Biochemist: The starting design is a 68-residue minibinder against a putative plasmid maintenance system killer protein from Advenella mimigardefordensis.

Target: MIKSFIHKGLKKFFETGSTAGISAVHAKKLSRMLAVLDELSDIAELNGLWNCHQLIGDRFAQWSLTVSGNWRITFEFENSNVFLVNYEDYH

Starting design: QPSPEAMERFLEKMREDLSDDDDEEAIEQAAGGGGGSPAGRARRAYLRLRIKAALFRVLFRQFLRALQ

Backbone model:
Amino acid sequence: MIKSFIHKGLKKFFETGSTAGISAVHAKKLSRMLAVLDELSDIAELNGLWNCHQLIGDRFAQWSLTVSGNWRITFEFENSNVFLVNYEDYH
Amino acid sequence: QPSPEAMERFLEKMREDLSDDDDEEAIEQAAGGGGGSPAGRARRAYLRLRIKAALFRVLFRQFLRALQ
């Protein structure tokens, strides 16, 4: 279950389908990614999907999915729950 | 109660999103070196169903929210 978001526009998109706070070009892929995250039981279910990997250094608690180009969905995962979902331009 | 227009828009969005080929590229990556093996085929079939079922649930929830 997704329990929290950092990105407000992404939260609104997940709850309502409104693309006002996100890139419309990414909307279809974001919808699928968020749907899978909301049902995630084990992080291993994402193995190989959307280049899922754990971040390093200060961000070691976070996981990353590739949306397109440099754009990522990042999140924390604990006990079948997903937290702090963000949509960010990764450089 | 859903209007005919609202129901039609929901069904069209479902058709569009469930038929998108982006899932196939991600599924091929996740299935990795499984190739044409029974295990590889099973994982791809599982991922296809998993993604589409999850997407249906979210889109349907959004549709119901829009009716309120």
């Amino acid at each position: 279950m997704i329990k929290s978001f950092i990105h407000k526009g992404l939260k609104k998109f997940f709850e309502t389908g409104s693309t006002a706070g996100i890139s419309a070009v990414h909307a279809k892929k974001l919808s699928r990614m968020l749907a899978v995250l909301d049902e995630l039981s084990d992080i291993a279910e994402l193995n190989g999907l959307w280049n899922c990997h754990q971040l390093i250094g200060d961000r070691f608690a976070q996981w990353s999915l590739t949306v397109s180009g440099n754009w990522r969905i990042t999140f924390e995962f604990e006990n079948s729950n997903v937290f702090l979902v963000n949509y960010e331009d990764y450089h | 109660q859903p209007s005919p227009e609202a129901m039609e828009r929901f069904l069209e969005k479902m058709r569009e999103d469930l038929s998108d080929d982006d899932d196939e590229e991600a599924i091929e990556q996740a299935a990795g070196g499984g190739g044409g093996s029974p295990a590889g085929r099973a994982r791809r079939a599982y991922l296809r169903l998993r993604i589409k079922a999850a997407l249906f649930r979210v889109l349907f929830r959004q549709f119901l929210r829009a009716l309120q």

How does it sit?

Structural biologist: Binder helix 3 supplies most of the interface. Its I51, A54, L55 and V58 lie against the target's F14, S31, R32 and A35, while its R50, R57 and R61 form salt bridges with target E45, E39 and D38. From helix 2, A26 and A30 meet the target loop from G48 to W50, and D23 pairs with target R32. Every structure and binding effect we discuss is a computational prediction, not a measurement.

Biochemist: Each trial makes a replacement in the best binder so far, the reference. What does D17T do in helix 1?

Structural biologist: It scores level with the starting design, which remains the reference. Aspartate only grazes target K28 and R32, and threonine only grazes R32.

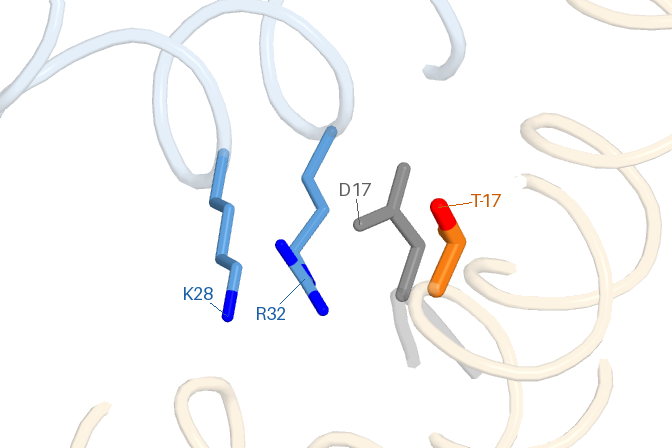
D17T near target K28 and R32, with the old side chain gray, the new one orange and target residues blue. These views use one predicted model apiece and draw its polar contacts as dashes; only those that persist from model to model count as bonds in the text.

Biochemist: And R50K, in helix 3?

Structural biologist: It is predicted to strengthen binding and becomes the reference. Lysine keeps the salt bridge with target E45 but gives up arginine's hydrogen bond to the target's E39 backbone. These contacts don't explain the gain.

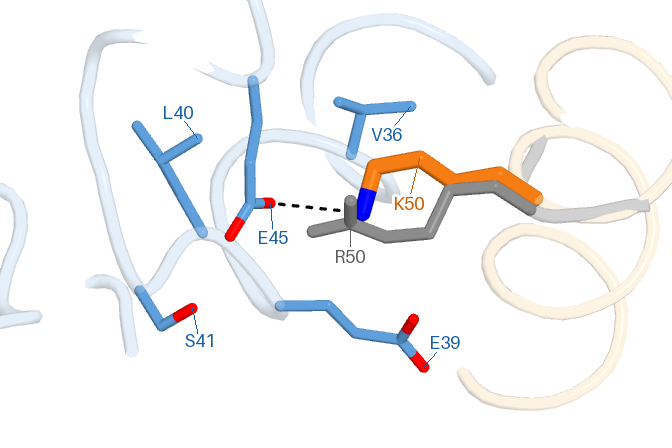
R50K with target V36, E39 and E45.

Biochemist: What about R61Q, further along that helix?

Structural biologist: The predicted effect is neutral, so arginine stays. Uncharged glutamine loses the salt bridge with target D38, suggesting that this pair contributes little.

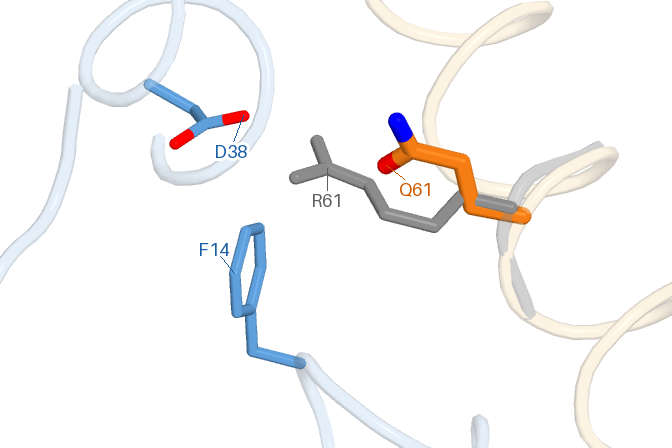
R61Q with target F14 and D38.

Biochemist: How does S37T fare, in a binder loop?

Structural biologist: It ties with the reference in silico and isn't kept. Neither residue makes a lasting contact with the target, although binder K50 picks up packing against target E45.

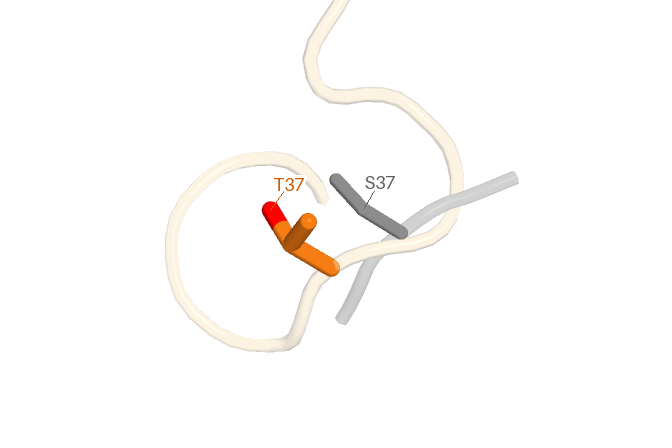
S37T, with no target residue near enough to draw.

Biochemist: What happens with A30Q in helix 2?

Structural biologist: It scores far below the reference. Alanine rests against target G48 and L49. Glutamine keeps those contacts and hydrogen-bonds to the target backbone at E45 and N47, but binder R43 loses its own bond to that N47 backbone. The longer side chain may disturb a close fit, despite adding hydrogen bonds.

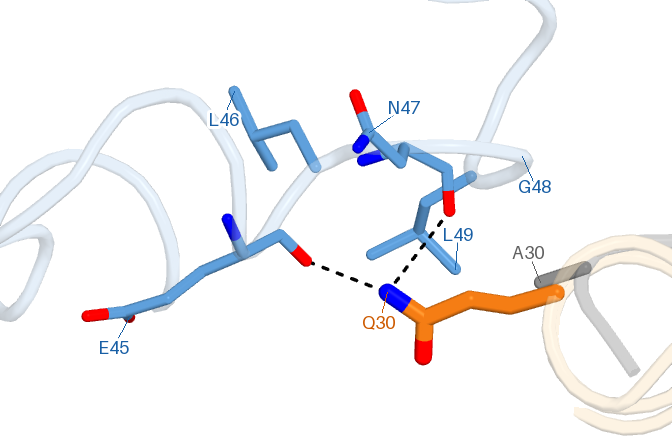
A30Q with target residues E45 through L49.

Biochemist: Back in helix 3, what does R61E do?

Structural biologist: Predicted binding is about unchanged, and the reference stands. The salt bridge with target D38 disappears, and glutamate finds no steady partner. With both charge removal and reversal tolerated, that bridge looks dispensable.

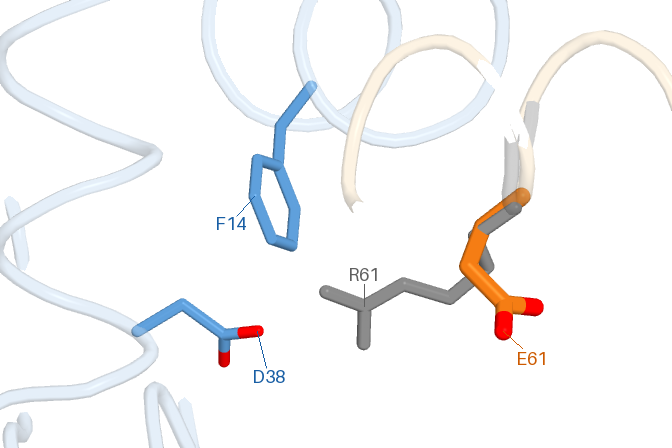
R61E with target F14 and D38.

Biochemist: And V58E, a turn earlier?

Structural biologist: This replacement is predicted to weaken binding. Valine sits against target F14 and A35, whereas glutamate just brushes target S31 and A35. Binder D20 gains a salt bridge with target R32, but binder D23, I51 and L55 each lose packing. A carboxylate is costly to strip of water, so it probably suits this nonpolar patch poorly.

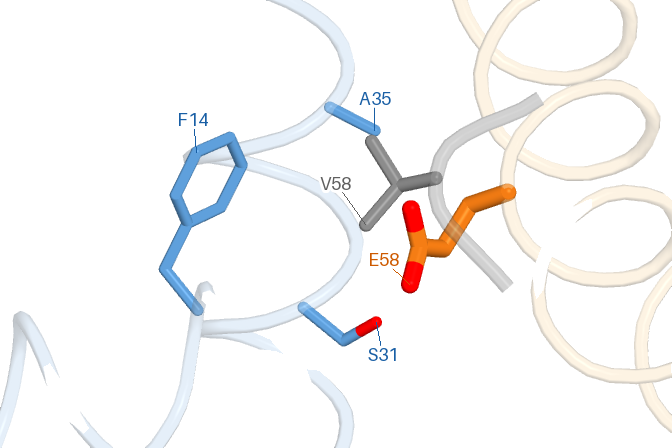
V58E with target F14, S31 and A35.

Biochemist: What about D17Y in helix 1?

Structural biologist: It outperforms the reference in silico and is carried forward with R50K. Aspartate has a backbone hydrogen bond to target R32 in this comparison; tyrosine instead lies against target K28 and S31. Binder D22 also gains a salt bridge with target R32. The broad ring plausibly offers packing that aspartate and threonine cannot.

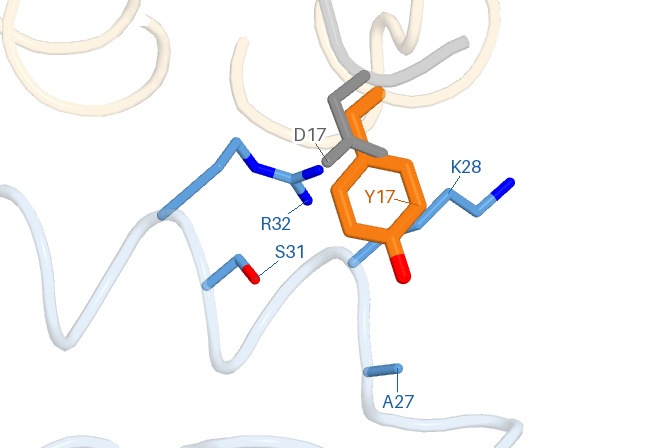
D17Y with target A27, K28, S31 and R32.

Biochemist: How does A30F do in helix 2?

Structural biologist: The predicted effect is negative. Alanine touches both G48 and L49 on the target, while phenylalanine retains only L49. Taken with glutamine, this suggests little room for bulk, whether polar or nonpolar.

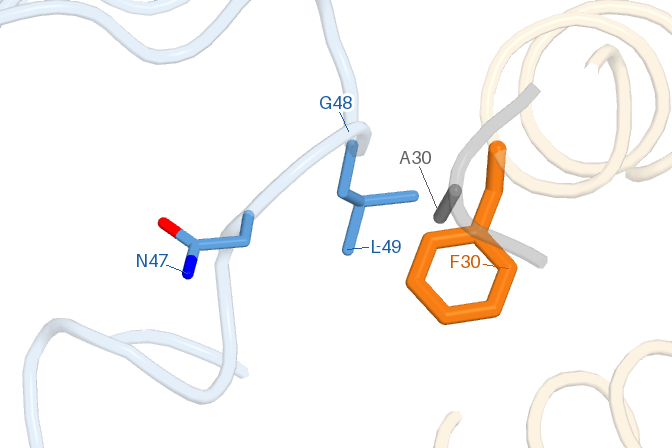
A30F with target N47, G48 and L49.

Biochemist: And V58W in helix 3?

Structural biologist: It scores about the same as the reference, so valine stays. Tryptophan trades target A35 for F13 and S31, remains against target F14 and hydrogen-bonds to its backbone. Losses elsewhere may offset this, including binder Q62's bond to the target's F13 backbone and binder D22's salt bridge.

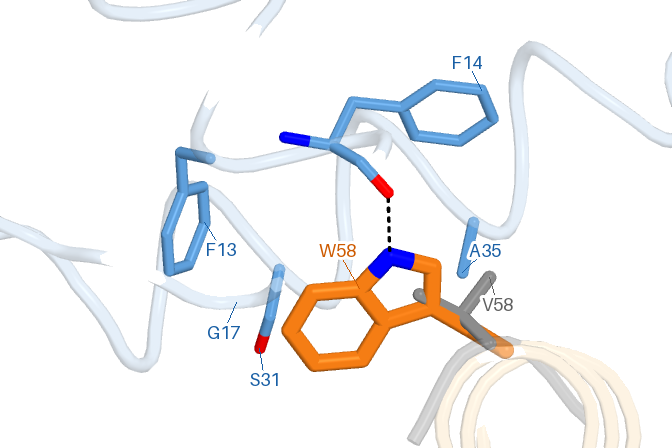
V58W with target F13, F14, S31 and A35.

Biochemist: What does K13A do in helix 1?

Structural biologist: It is predicted to impair binding severely. Lysine only skims target G17, and alanine has no steady contact. Binder E16 also swaps packing against target K28 for a backbone hydrogen bond. Such modest shifts don't account for so large a drop.

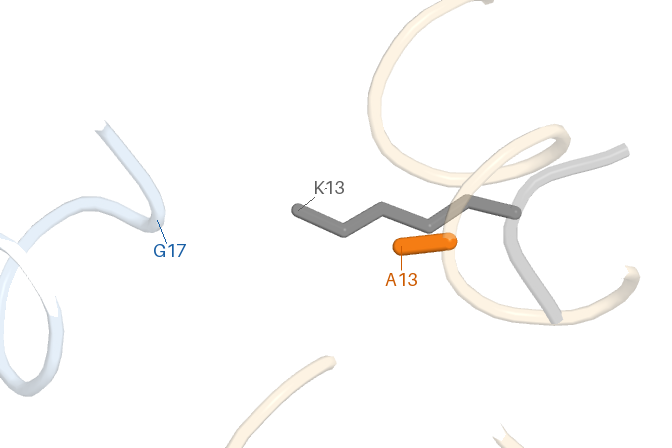
K13A with target G17.

Biochemist: What about I51L in helix 3?

Structural biologist: It underperforms in silico. Both isomers press against target R32, but with leucine, binder A30 loses touch with target G48. Moving the side chain's branch point may alter how neighbouring helix 2 sits.

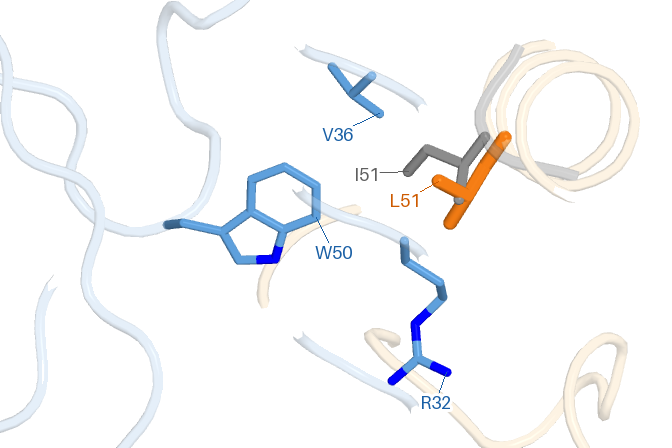
I51L with target R32, V36 and W50.

Biochemist: And V58H, in the same helix?

Structural biologist: The predicted effect is positive, and H58 joins Y17 and K50 in the reference. Histidine keeps valine's contacts with target F14 and A35. Elsewhere, binder D23 gains packing and a hydrogen bond with target W50, and binder D20 meets target K28, though binder D22 loses its salt bridge. The compact, mostly neutral ring may let the whole interface settle more favorably.

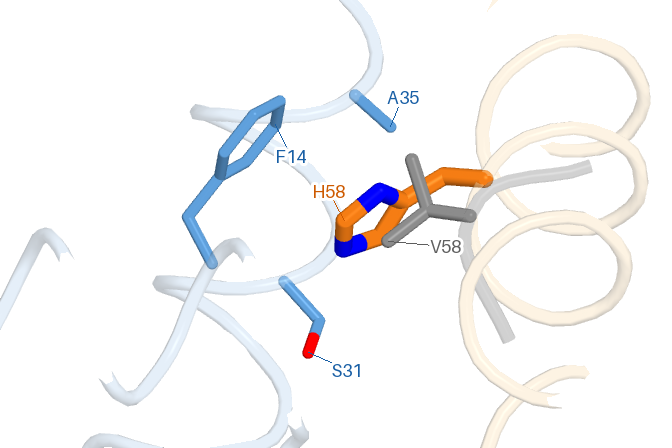
V58H with target F14, S31 and A35.

Biochemist: How does E16S fare in helix 1?

Structural biologist: It matches the reference in silico and isn't adopted. A hydrogen bond to target K28 takes the place of glutamate's salt bridge, perhaps compensating for it.

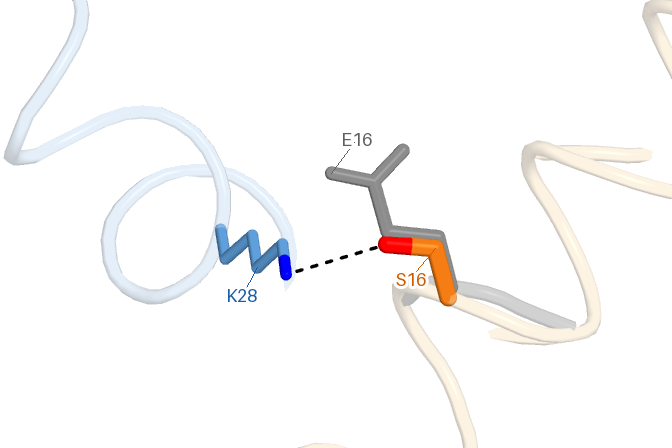
E16S with target K28.

Biochemist: What happens with A26I in helix 2?

Structural biologist: It scores below the reference. Alanine nestles against target W50, but isoleucine holds no steady contact, and binder D23 loses its packing against that tryptophan too. The branched side chain is probably too bulky for this close approach.

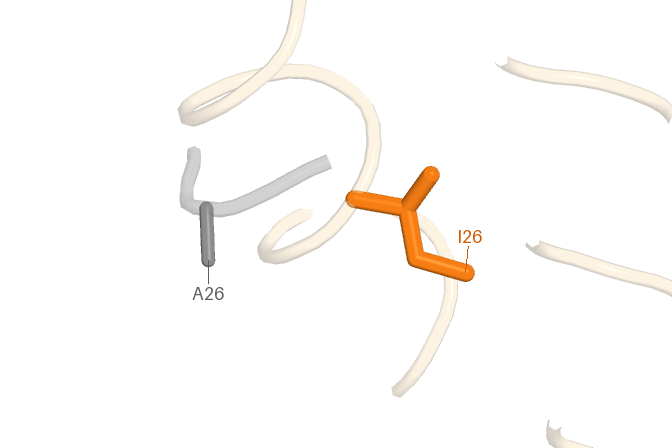
A26I, with the old binder laid onto the new pose and no target residue near enough to draw.

Biochemist: And D20W, in the loop before helix 2?

Structural biologist: It is predicted to weaken binding. Aspartate touches target K28 and forms a salt bridge with target R32; tryptophan merely leans on R32. Binder D22 and D23 find new salt bridges, but binder R43 and I51 lose contacts with target N47 and W50, respectively. A small acid seems better suited to this basic patch.

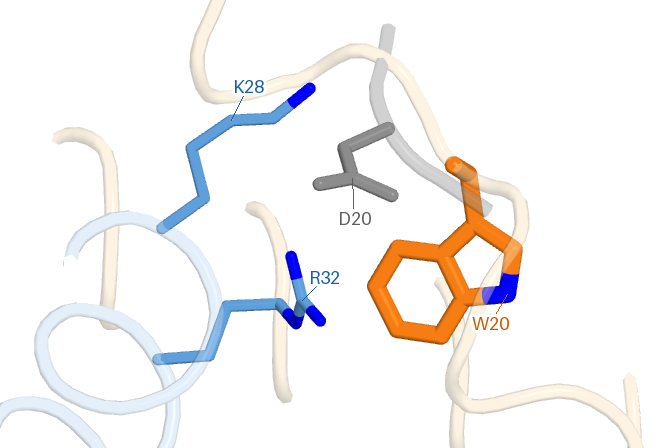
D20W with target K28 and R32.

Biochemist: What does M14A do in helix 1?

Structural biologist: Predicted binding hardly moves, so methionine stays. Neither side chain engages the target steadily, which fits that result.

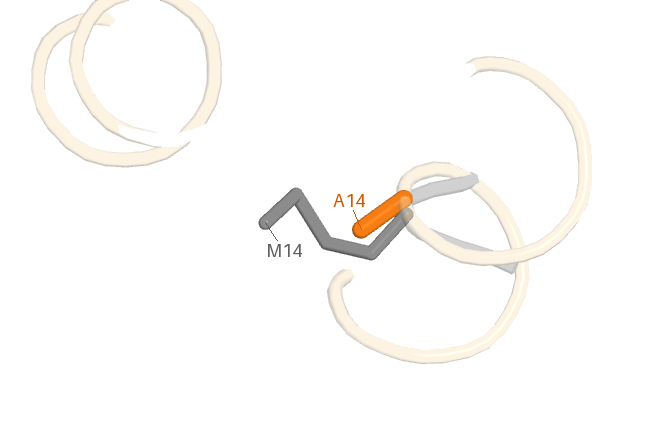
M14A, with no target residue near enough to draw.

Biochemist: What about I27N in helix 2?

Structural biologist: This trial underperforms in silico. Isoleucine lightly touches target L49, while asparagine has no stable partner there. Binder D20 loses contact with target K28, and binder D23 loses its packing against target R32 and hydrogen bond to target W50. Isoleucine may help hold helix 2 in position.

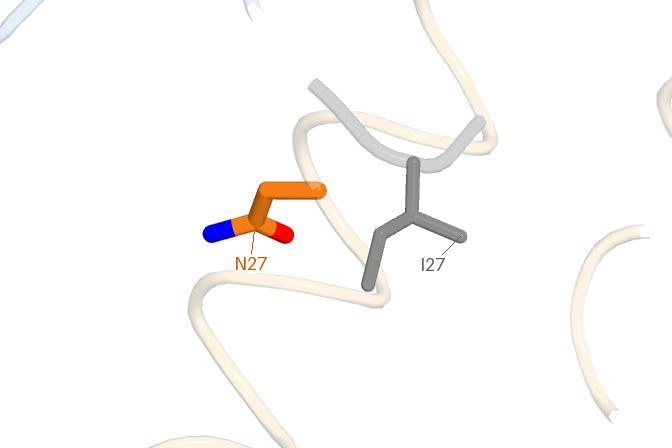
I27N, with the old binder laid onto the new pose and no target residue near enough to draw.

Biochemist: Which design is best overall?

Structural biologist: D17Y/R50K/V58H, which scores far above the starting design and has a confidently predicted interface.

Its sequence is: QPSPEAMERFLEKMREYLSDDDDEEAIEQAAGGGGGSPAGRARRAYLRLKIKAALFRHLFRQFLRALQ

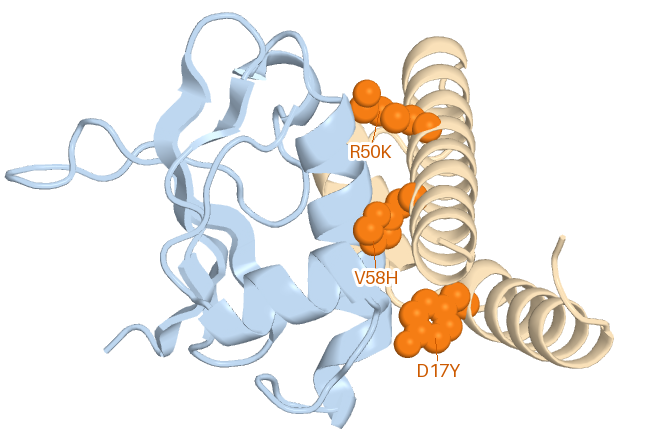
The whole final complex, with the target pale blue, the binder pale orange and the D17Y/R50K/V58H side chains as orange spheres.

Biochemist: So what does this target want from a binder?

Structural biologist: The predictions favor a helix that lays I51, A54 and L55 across the target's S31, R32, A35 and V36, with isoleucine preferred to leucine at 51. At binder position 58, facing target F14, histidine does best, valine and tryptophan are comparable, and glutamate is disfavored. Along the target's acidic edge, lysine is preferred to arginine at binder position 50, while the charge at 61 matters little.

Around target K28, S31 and R32, they favor an aromatic ring at binder position 17 and aspartate at 20, with binder D23 linking target R32 and W50. Against the target loop from G48 to W50, they favor small alanines at binder positions 26 and 30, so avoid bulk there. They also favor keeping binder K13 and I27, even though both make only marginal contact with the target.